The target is a DUF2716 domain-containing protein from Ohtaekwangia.

Target sequence: MKIWTALTESECNEVWEKLHQHFSFPRIHTDKPLHKFSIRHIWGDENYIHDLERKALDILISITAPGEKVLALDWEHTCYRVDLRHHKENPKAENIFHIPFIPDGDYYIYLTEDFENVWFGHPWEETITVIGEKLMAATFNNLPEAFKE

Starting antibody Fv, with heavy (HC) and light (LC) chains each numbered sequentially: VH: DVQLQESGPSLVKPSQTLSLTCSVTGDSKIIDVLSWIRKFPGNRLEYMGYVNYSGNANYNPSLKSRISITRDTSKNQYYLDLNSVTTEDTATYYCANANLDYWGQGTLVTVSA VL: DIVLTQSPATLSVTPGNSVSLSCRASQSVLTSVHWYQQKSHESPRLLIKAASNRLSGIPSRFSGSGSGTDFTLSINSVETEDFGMYFCQQFQRGLITFGGGTKLEIK

This is the structural model for those sequences.
Amino acid sequence: MKIWTALTESECNEVWEKLHQHFSFPRIHTDKPLHKFSIRHIWGDENYIHDLERKALDILISITAPGEKVLALDWEHTCYRVDLRHHKENPKAENIFHIPFIPDGDYYIYLTEDFENVWFGHPWEETITVIGEKLMAATFNNLPEAFKE
Amino acid sequence: DVQLQESGPSLVKPSQTLSLTCSVTGDSKIIDVLSWIRKFPGNRLEYMGYVNYSGNANYNPSLKSRISITRDTSKNQYYLDLNSVTTEDTATYYCANANLDYWGQGTLVTVSA
Amino acid sequence: DIVLTQSPATLSVTPGNSVSLSCRASQSVLTSVHWYQQKSHESPRLLIKAASNRLSGIPSRFSGSGSGTDFTLSINSVETEDFGMYFCQQFQRGLITFGGGTKLEIK
Repeated sequence: MKIWTALTESECNEVWEKLHQHFSFPRIHTDKPLHKFSIRHIWGDENYIHDLERKALDILISITAPGEKVLALDWEHTCYRVDLRHHKENPKAENIFHIPFIPDGDYYIYLTEDFENVWFGHPWEETITVIGEKLMAATFNNLPEAFKE
Repeated sequence: DVQLQESGPSLVKPSQTLSLTCSVTGDSKIIDVLSWIRKFPGNRLEYMGYVNYSGNANYNPSLKSRISITRDTSKNQYYLDLNSVTTEDTATYYCANANLDYWGQGTLVTVSA
Repeated sequence: DIVLTQSPATLSVTPGNSVSLSCRASQSVLTSVHWYQQKSHESPRLLIKAASNRLSGIPSRFSGSGSGTDFTLSINSVETEDFGMYFCQQFQRGLITFGGGTKLEIK
């Protein structure tokens, strides 16, 4: 059983085309509810970074059904389908994500297959935008310390 | 695909302003942020800063008093101005997209009396 | 501010031998270190993302490892086309920081 499955070139092109159509990537415009969180203040603070990474995983898991995979995207690089619940349950050392939750100079995006819930990292704005009613509710119910005012 | 190309003078005198242009051709909507990077004769790279699609810029603190990065949306051109240059600003100057996946070919600028 | 320190500054190697290049961050960057190659008369080229993720089209003799503050780029059985500069890079506060570089040259 693969936890992380790389998208084929064809799948990747289709996903990015749909993303552009739904959200006008990379500038993100949508009629869906959204909230944009600044992360300018987190760099060099491992407590903020570790808290954000752990809570992002839990938040994204909380909006999925058991066995549901999400899309994990890296602009112009390898993208994946991932079973985040199974990833968390696998305690192997260095539980390293192929796609980070925090934008470290690249656009990193997690989203549900129906394009209704999006976790969007914008490295140049230094923001994480959460899009979609379920994802927003989940985020505020388990708010990362970095997202607090 | 997108292509980036730097242009400007190859020789600038000390105390003058170094002014470079990055011209973007091809799929310019890939360019969300345009960055300037330079490589010194000792092969050290320095990230200088960027300008985003809204015209807002962010600069390396070591250059902040001397640098301006701007864009002209109608021309798909991006500009670097570096004021009060010295011989230590002699370098090859590059523009690059946000992810640093597409780089221009670079232009050597020599600062010499 | 995060400083990346690369060592050695110059590495002389006979083709066929293996080498390791070091990058140390002044504070933890988790796995957010990227490796670039710049050959003579070329623009920099991204090799490795996020410490260990080799990009498509990069030869398998290149590999990366590390997390936190200590990162390594390894080249198994160096080939003549590998000579040039190698840079590590990280992202900080909307700006990219490069290491000082390691020059890989023929012995």

All structures and changes in binding described here come from computation, not from experiment.

## Mutant 1

HC I31H, HC Y53F and LC S32I together rank lower than the starting design, which remains the current lead. Originally, LC S32 hydrogen-bonds to target D104, while HC Y53 rests against target R27 and HC I31 only grazes it. An isoleucine side chain cannot replace the serine's hydrogen bond, but the mutant cannot be placed reliably, so the cause stays open.

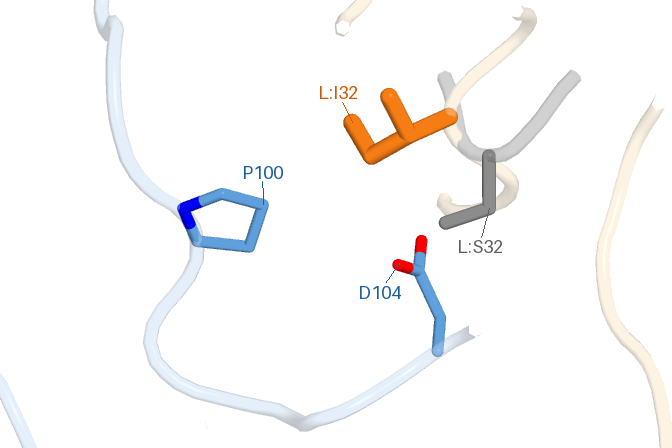
LC S32I beside target P100 and D104, with the old side chain in gray, the new one in orange and target residues in blue. Here and below, any dashes link polar atoms that lie close in one sampled model; some don't hold up in repeat predictions, and the text doesn't count them.

## Mutant 2

Pairing HC D32A with HC V33I gives a predicted loss, and neither is kept. In the current lead, HC D32 hydrogen-bonds to target Y107 and H122, and HC V33 lies against target W124. The mutant's binding geometry is uncertain. Alanine's lack of a polar group may be responsible, as may isoleucine's extra bulk.

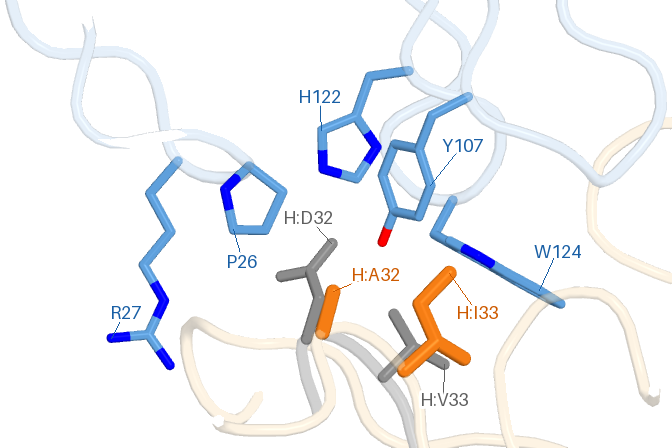
HC D32A and V33I laid onto the earlier pose, near target P26, Y107, H122 and W124.

## Mutant 3

With HC D32Y, LC L30R and LC Q92L, the modelled interface deteriorates, so the current lead stands. A large ring replaces the hydrogen-bonding aspartate, and a charged arginine replaces the leucine that meets target I49. LC Q92 has little contact with target W43 to lose. No dependable pose emerges to show which mutation matters.

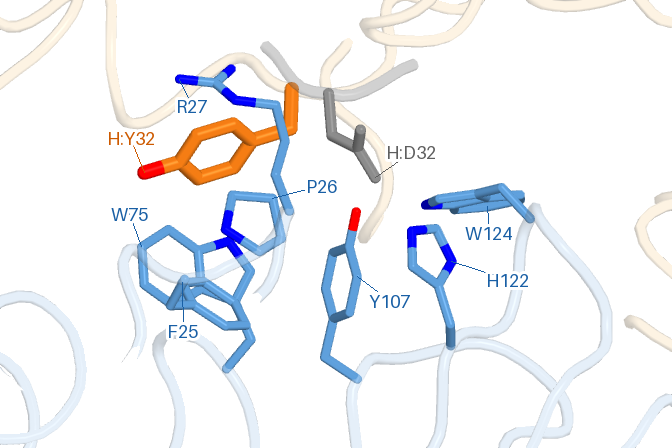
HC D32Y among target P26, W75, Y107, H122 and W124.

## Mutant 4

The combination of HC D32R, A98G and N99Q ranks lower and is dropped. It reverses the charge at HC 32, removes a methyl group touching target W124, and lengthens the amide side chain against target Y107. The new contacts cannot be read with confidence, though losing the aspartate is again a plausible cost.

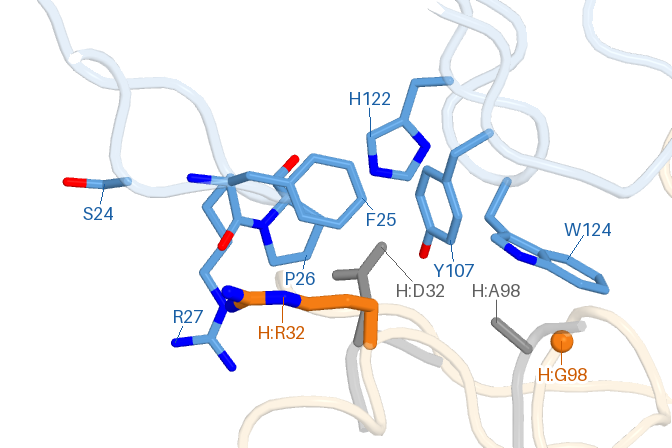
HC D32R and A98G laid onto the earlier pose, near target P26, Y107, H122 and W124.

## Mutant 5

HC A98G with LC Q27L ranks higher and becomes the current lead. The leucine settles against target G44, where glutamine had no steady contact, while the glycine keeps only a faint contact with target W124.

The binder also shifts. HC I30, HC D101 and LC L30 gain contacts with target E76, H77 and E53, respectively, while hydrogen bonds from HC D32 to target H122 and from HC Y50 to the target W124 backbone disappear. Neither mutation can be credited alone, but glycine at HC 98 is evidently tolerated here.

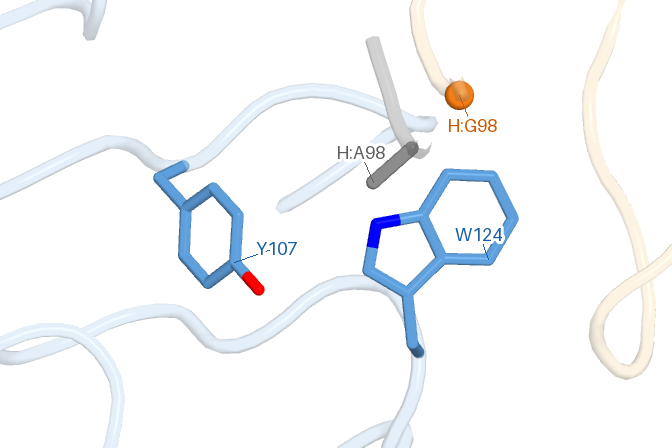
HC A98G beside target Y107 and W124.

## Mutant 6

LC L30G alone produces a large predicted gain and is carried forward. The leucine pressed against target I49 and E53, whereas glycine hardly reaches I49. Elsewhere, HC D32 gains a hydrogen bond to target W124, and HC S54 gains one to target R27. Less bulk or a more flexible backbone in this loop may let the whole Fv seat better: a side chain that touches the target is not necessarily helping.

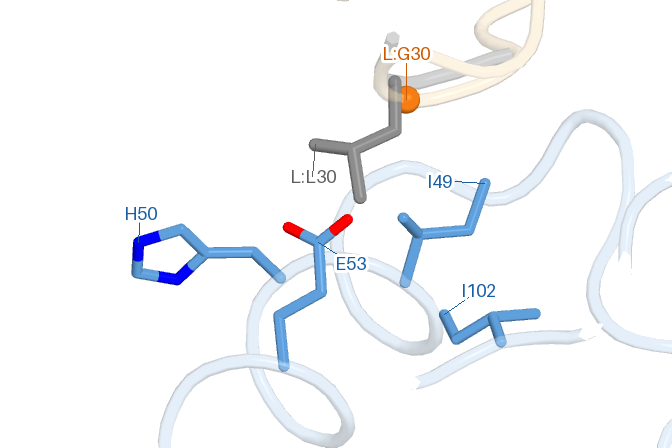
LC L30G near target I49, H50, E53 and I102.

## Mutant 7

The modelled interface deteriorates with HC Y53L and LC L27I, and both are discarded. Leucine at HC 53 does not keep the tyrosine's contacts with target P26 and R27. The isoleucine retains target G44 and reaches W43, but LC I2 loses that tryptophan and LC H34 loses a hydrogen bond to target D104. Either mutation could account for the result.

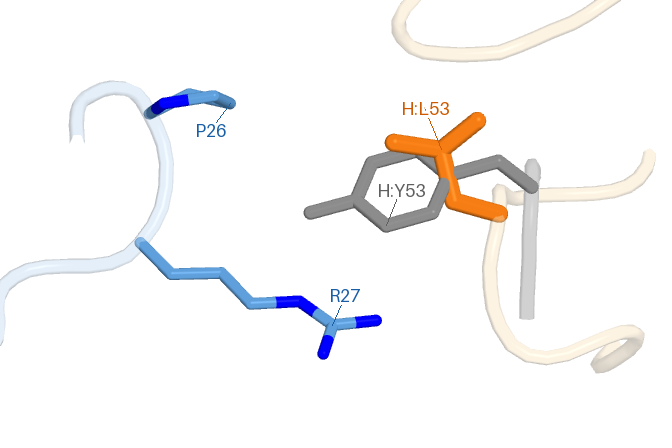
HC Y53L beside target P26 and R27.

## Mutant 8

On its own, HC D32S ranks far lower, leaving the current lead unchanged. The aspartate nestles against target W75 and Y107 and hydrogen-bonds to Y107 and W124. With serine, the complex has no well-defined arrangement. A short, neutral hydroxyl apparently cannot stand in for the carboxylate's reach and two accepting oxygens.

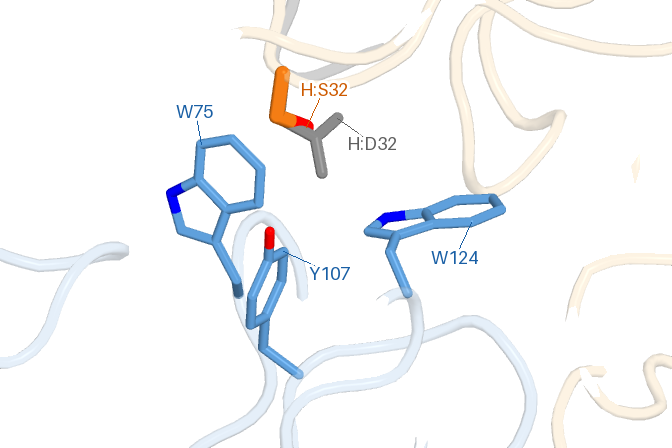
HC D32S laid onto the earlier pose, with target W75, Y107 and W124.

## Mutant 9

HC Y50R, HC Y53E and LC S56K bring a predicted gain, and all three join the current lead. The arginine lies against target W124 as the tyrosine did, possibly adding a cation–π interaction. The glutamate gives up most of HC Y53's contact with target P26 and R27, and LC 56 only brushes target T78 before and after. LC R93 gains a backbone hydrogen bond to target R40. These contacts single out no clear cause.

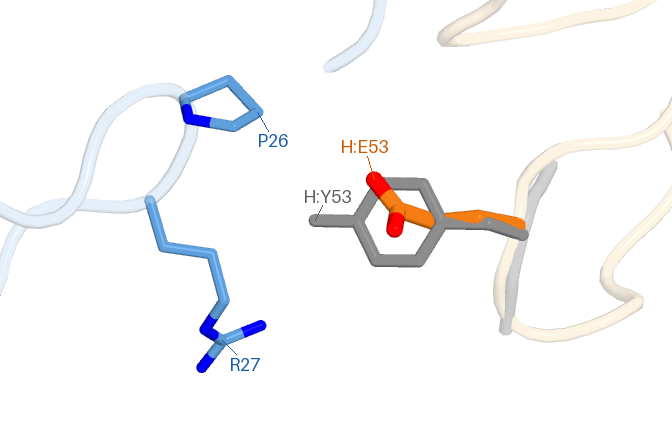
HC Y53E beside target P26 and R27.

## Mutant 10

HC S28L, LC L27Q and LC G94N bring a predicted loss and are not retained. Their own contacts explain little: HC 28 still has no steady partner, LC 27 still meets target G44, and LC 94 keeps its backbone hydrogen bond to target E126. The cost may be indirect, since hydrogen bonds from LC N53 to target H98 and from LC R93 to target R40 are lost.

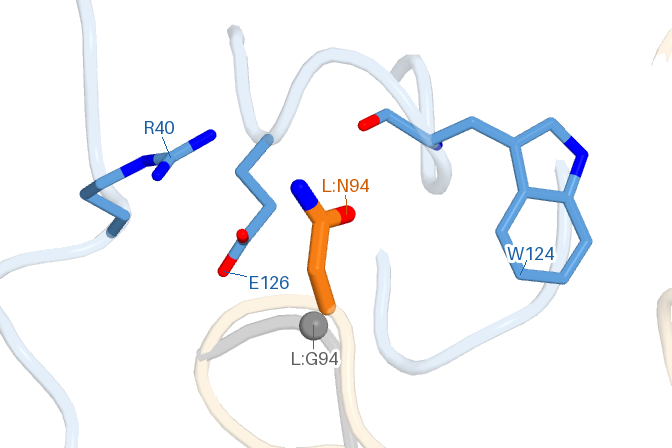
LC G94N near target R40, W124 and E126.

## Mutant 11

With HC D32H, HC D101Y and LC L27S, the modelled interface deteriorates sharply, and the current lead stays. The Fv docks differently. HC 32 leaves target W75, Y107 and W124 for E53, P100 and D104, HC 101 moves from target H77 to W43 and G44, and LC 27 loses target G44. These new contacts seem a poor exchange, though the rearrangement cannot be traced to one mutation.

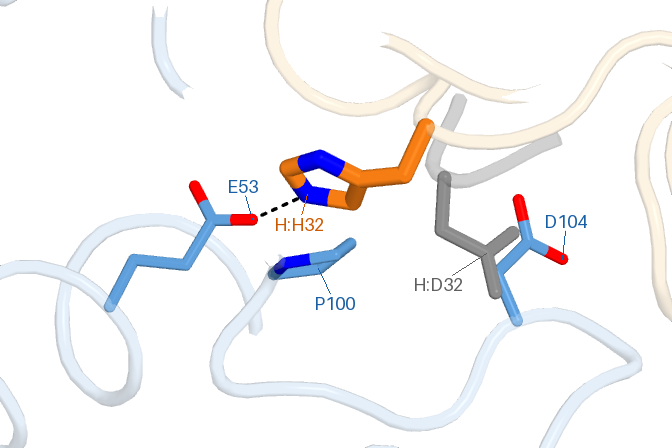
HC D32H near target E53, P100 and D104, with the old binder laid onto the new pose.

## Mutant 12

LC S28L plus LC N53Q causes a large predicted loss and is set aside. Leucine keeps the main-chain hydrogen bond with target G44 but puts a nonpolar group against target E46, to which serine hydrogen-bonded. Glutamine still bonds to target H98, although its backbone partner switches from H98 to F97. LC I2 also loses target W43, and LC H34 loses a hydrogen bond to target D104, so several disturbances may add up.

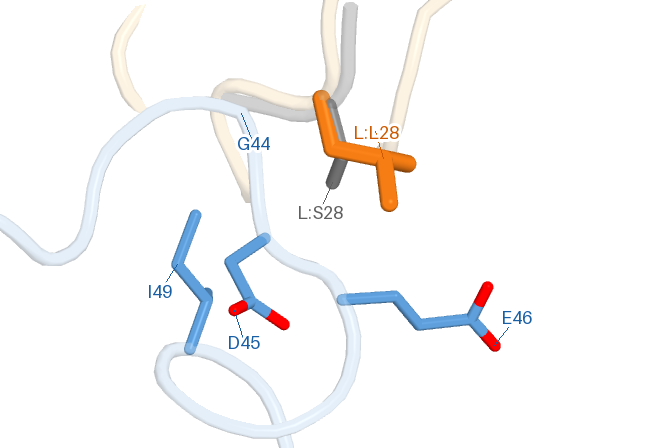
LC S28L near target G44, D45, E46 and I49.

## Mutant 13

With LC S28G and LC H34R, the modelled interface improves, and this mutant becomes the current lead. Arginine trades the histidine's hydrogen bonds to target D104 for a salt bridge with D106. Glycine keeps the main-chain bond to target G44, and although the serine's bond to target E46 goes, the backbones of LC V29 and G30 now engage that glutamate. Together these changes appear to outweigh lost contacts with target H77, H98 and P100 and the closeness of HC D101 to the like-charged target D106.

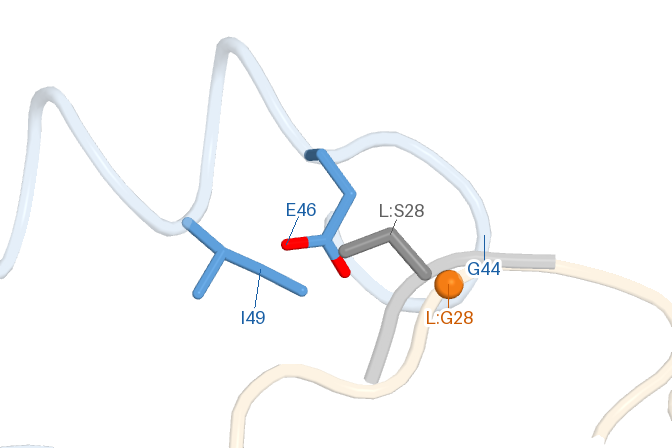
LC S28G near target G44, E46 and I49.

## Mutant 14

The framework mutation LC K49V ranks far lower and is not carried forward. Lysine forms salt bridges with target D74 and D106 and lies along H77, whereas valine only skims target D74 and Y108. HC E53 gains a salt bridge with target R27, but this apparently cannot make up for removing a positive charge from the two aspartates.

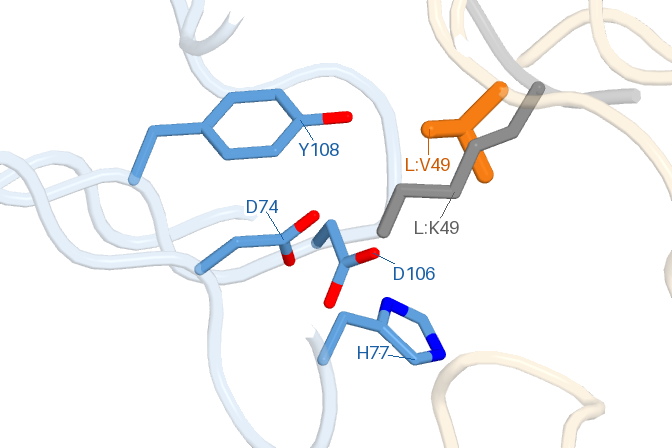
LC K49V among target D74, H77, D106 and Y108.

## Mutant 15

HC V33A with HC N99V yields a predicted loss, so the current lead is kept. Alanine gives up most of the contact between HC 33 and target W124, while valine at HC 99 meets target Y107 and W124 more closely than asparagine did. LC R93 loses its packing against target R40 and a hydrogen bond to the W43 backbone. The added nonpolar contact seems not to repay these losses.

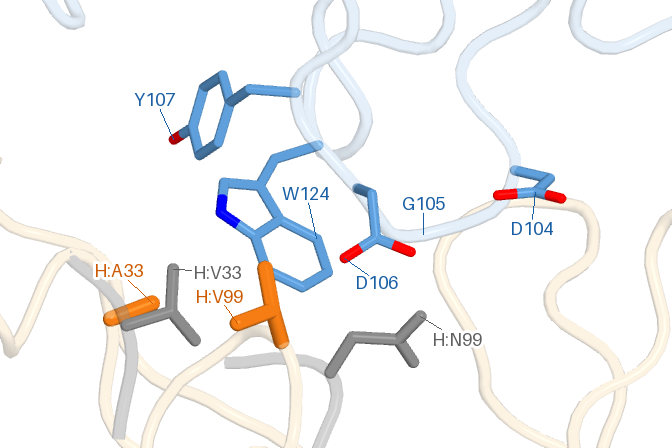
HC N99V and V33A near target D104, G105, D106, Y107 and W124.

## What the target wants

The best design overall is mutant 13, which ranks far higher than the start and has a confidently predicted interface. It carries HC Y50R, Y53E and A98G, with LC Q27L, S28G, L30G, H34R and S56K.

Final sequence: VH: DVQLQESGPSLVKPSQTLSLTCSVTGDSKIIDVLSWIRKFPGNRLEYMGRVNESGNANYNPSLKSRISITRDTSKNQYYLDLNSVTTEDTATYYCANGNLDYWGQGTLVTVSA VL: DIVLTQSPATLSVTPGNSVSLSCRASLGVGTSVRWYQQKSHESPRLLIKAASNRLKGIPSRFSGSGSGTDFTLSINSVETEDFGMYFCQQFQRGLITFGGGTKLEIK

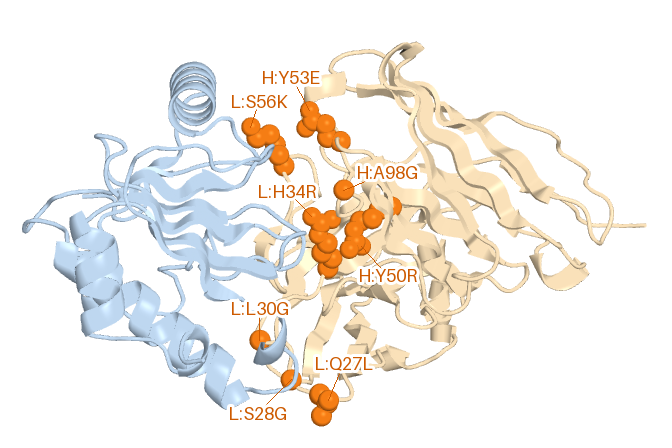
The final complex, with the target in pale blue, the binder in pale orange and side chains that differ from the start as orange spheres.

Single mutations give the clearest guidance. The predictions favor aspartate at HC 32, hydrogen-bonding to target Y107 and W124, and lysine at LC 49, bridging target D74 and D106. They also strongly favor glycine over leucine at LC 30, near target I49.

The remaining preferences rest on combined mutations and final contacts, and are less certain. Arginine at LC 34 suits target D106, and serine at LC 32 gives target D104 a small hydrogen-bonding partner. With glycine at LC 28, the LC 28–30 backbone engages target G44 and E46, while the backbones of LC R93 and G94 hold target E126. Target W124 is covered by HC V33, HC R50 and LC F91, suggesting a need for side chains large enough to lie against its ring.

The predictions argue against replacing HC D32, since every mutant that does so ranks lower, and against a short nonpolar residue at LC 49. They also disfavor leucine's bulk at LC 30 and, more tentatively, at LC 28.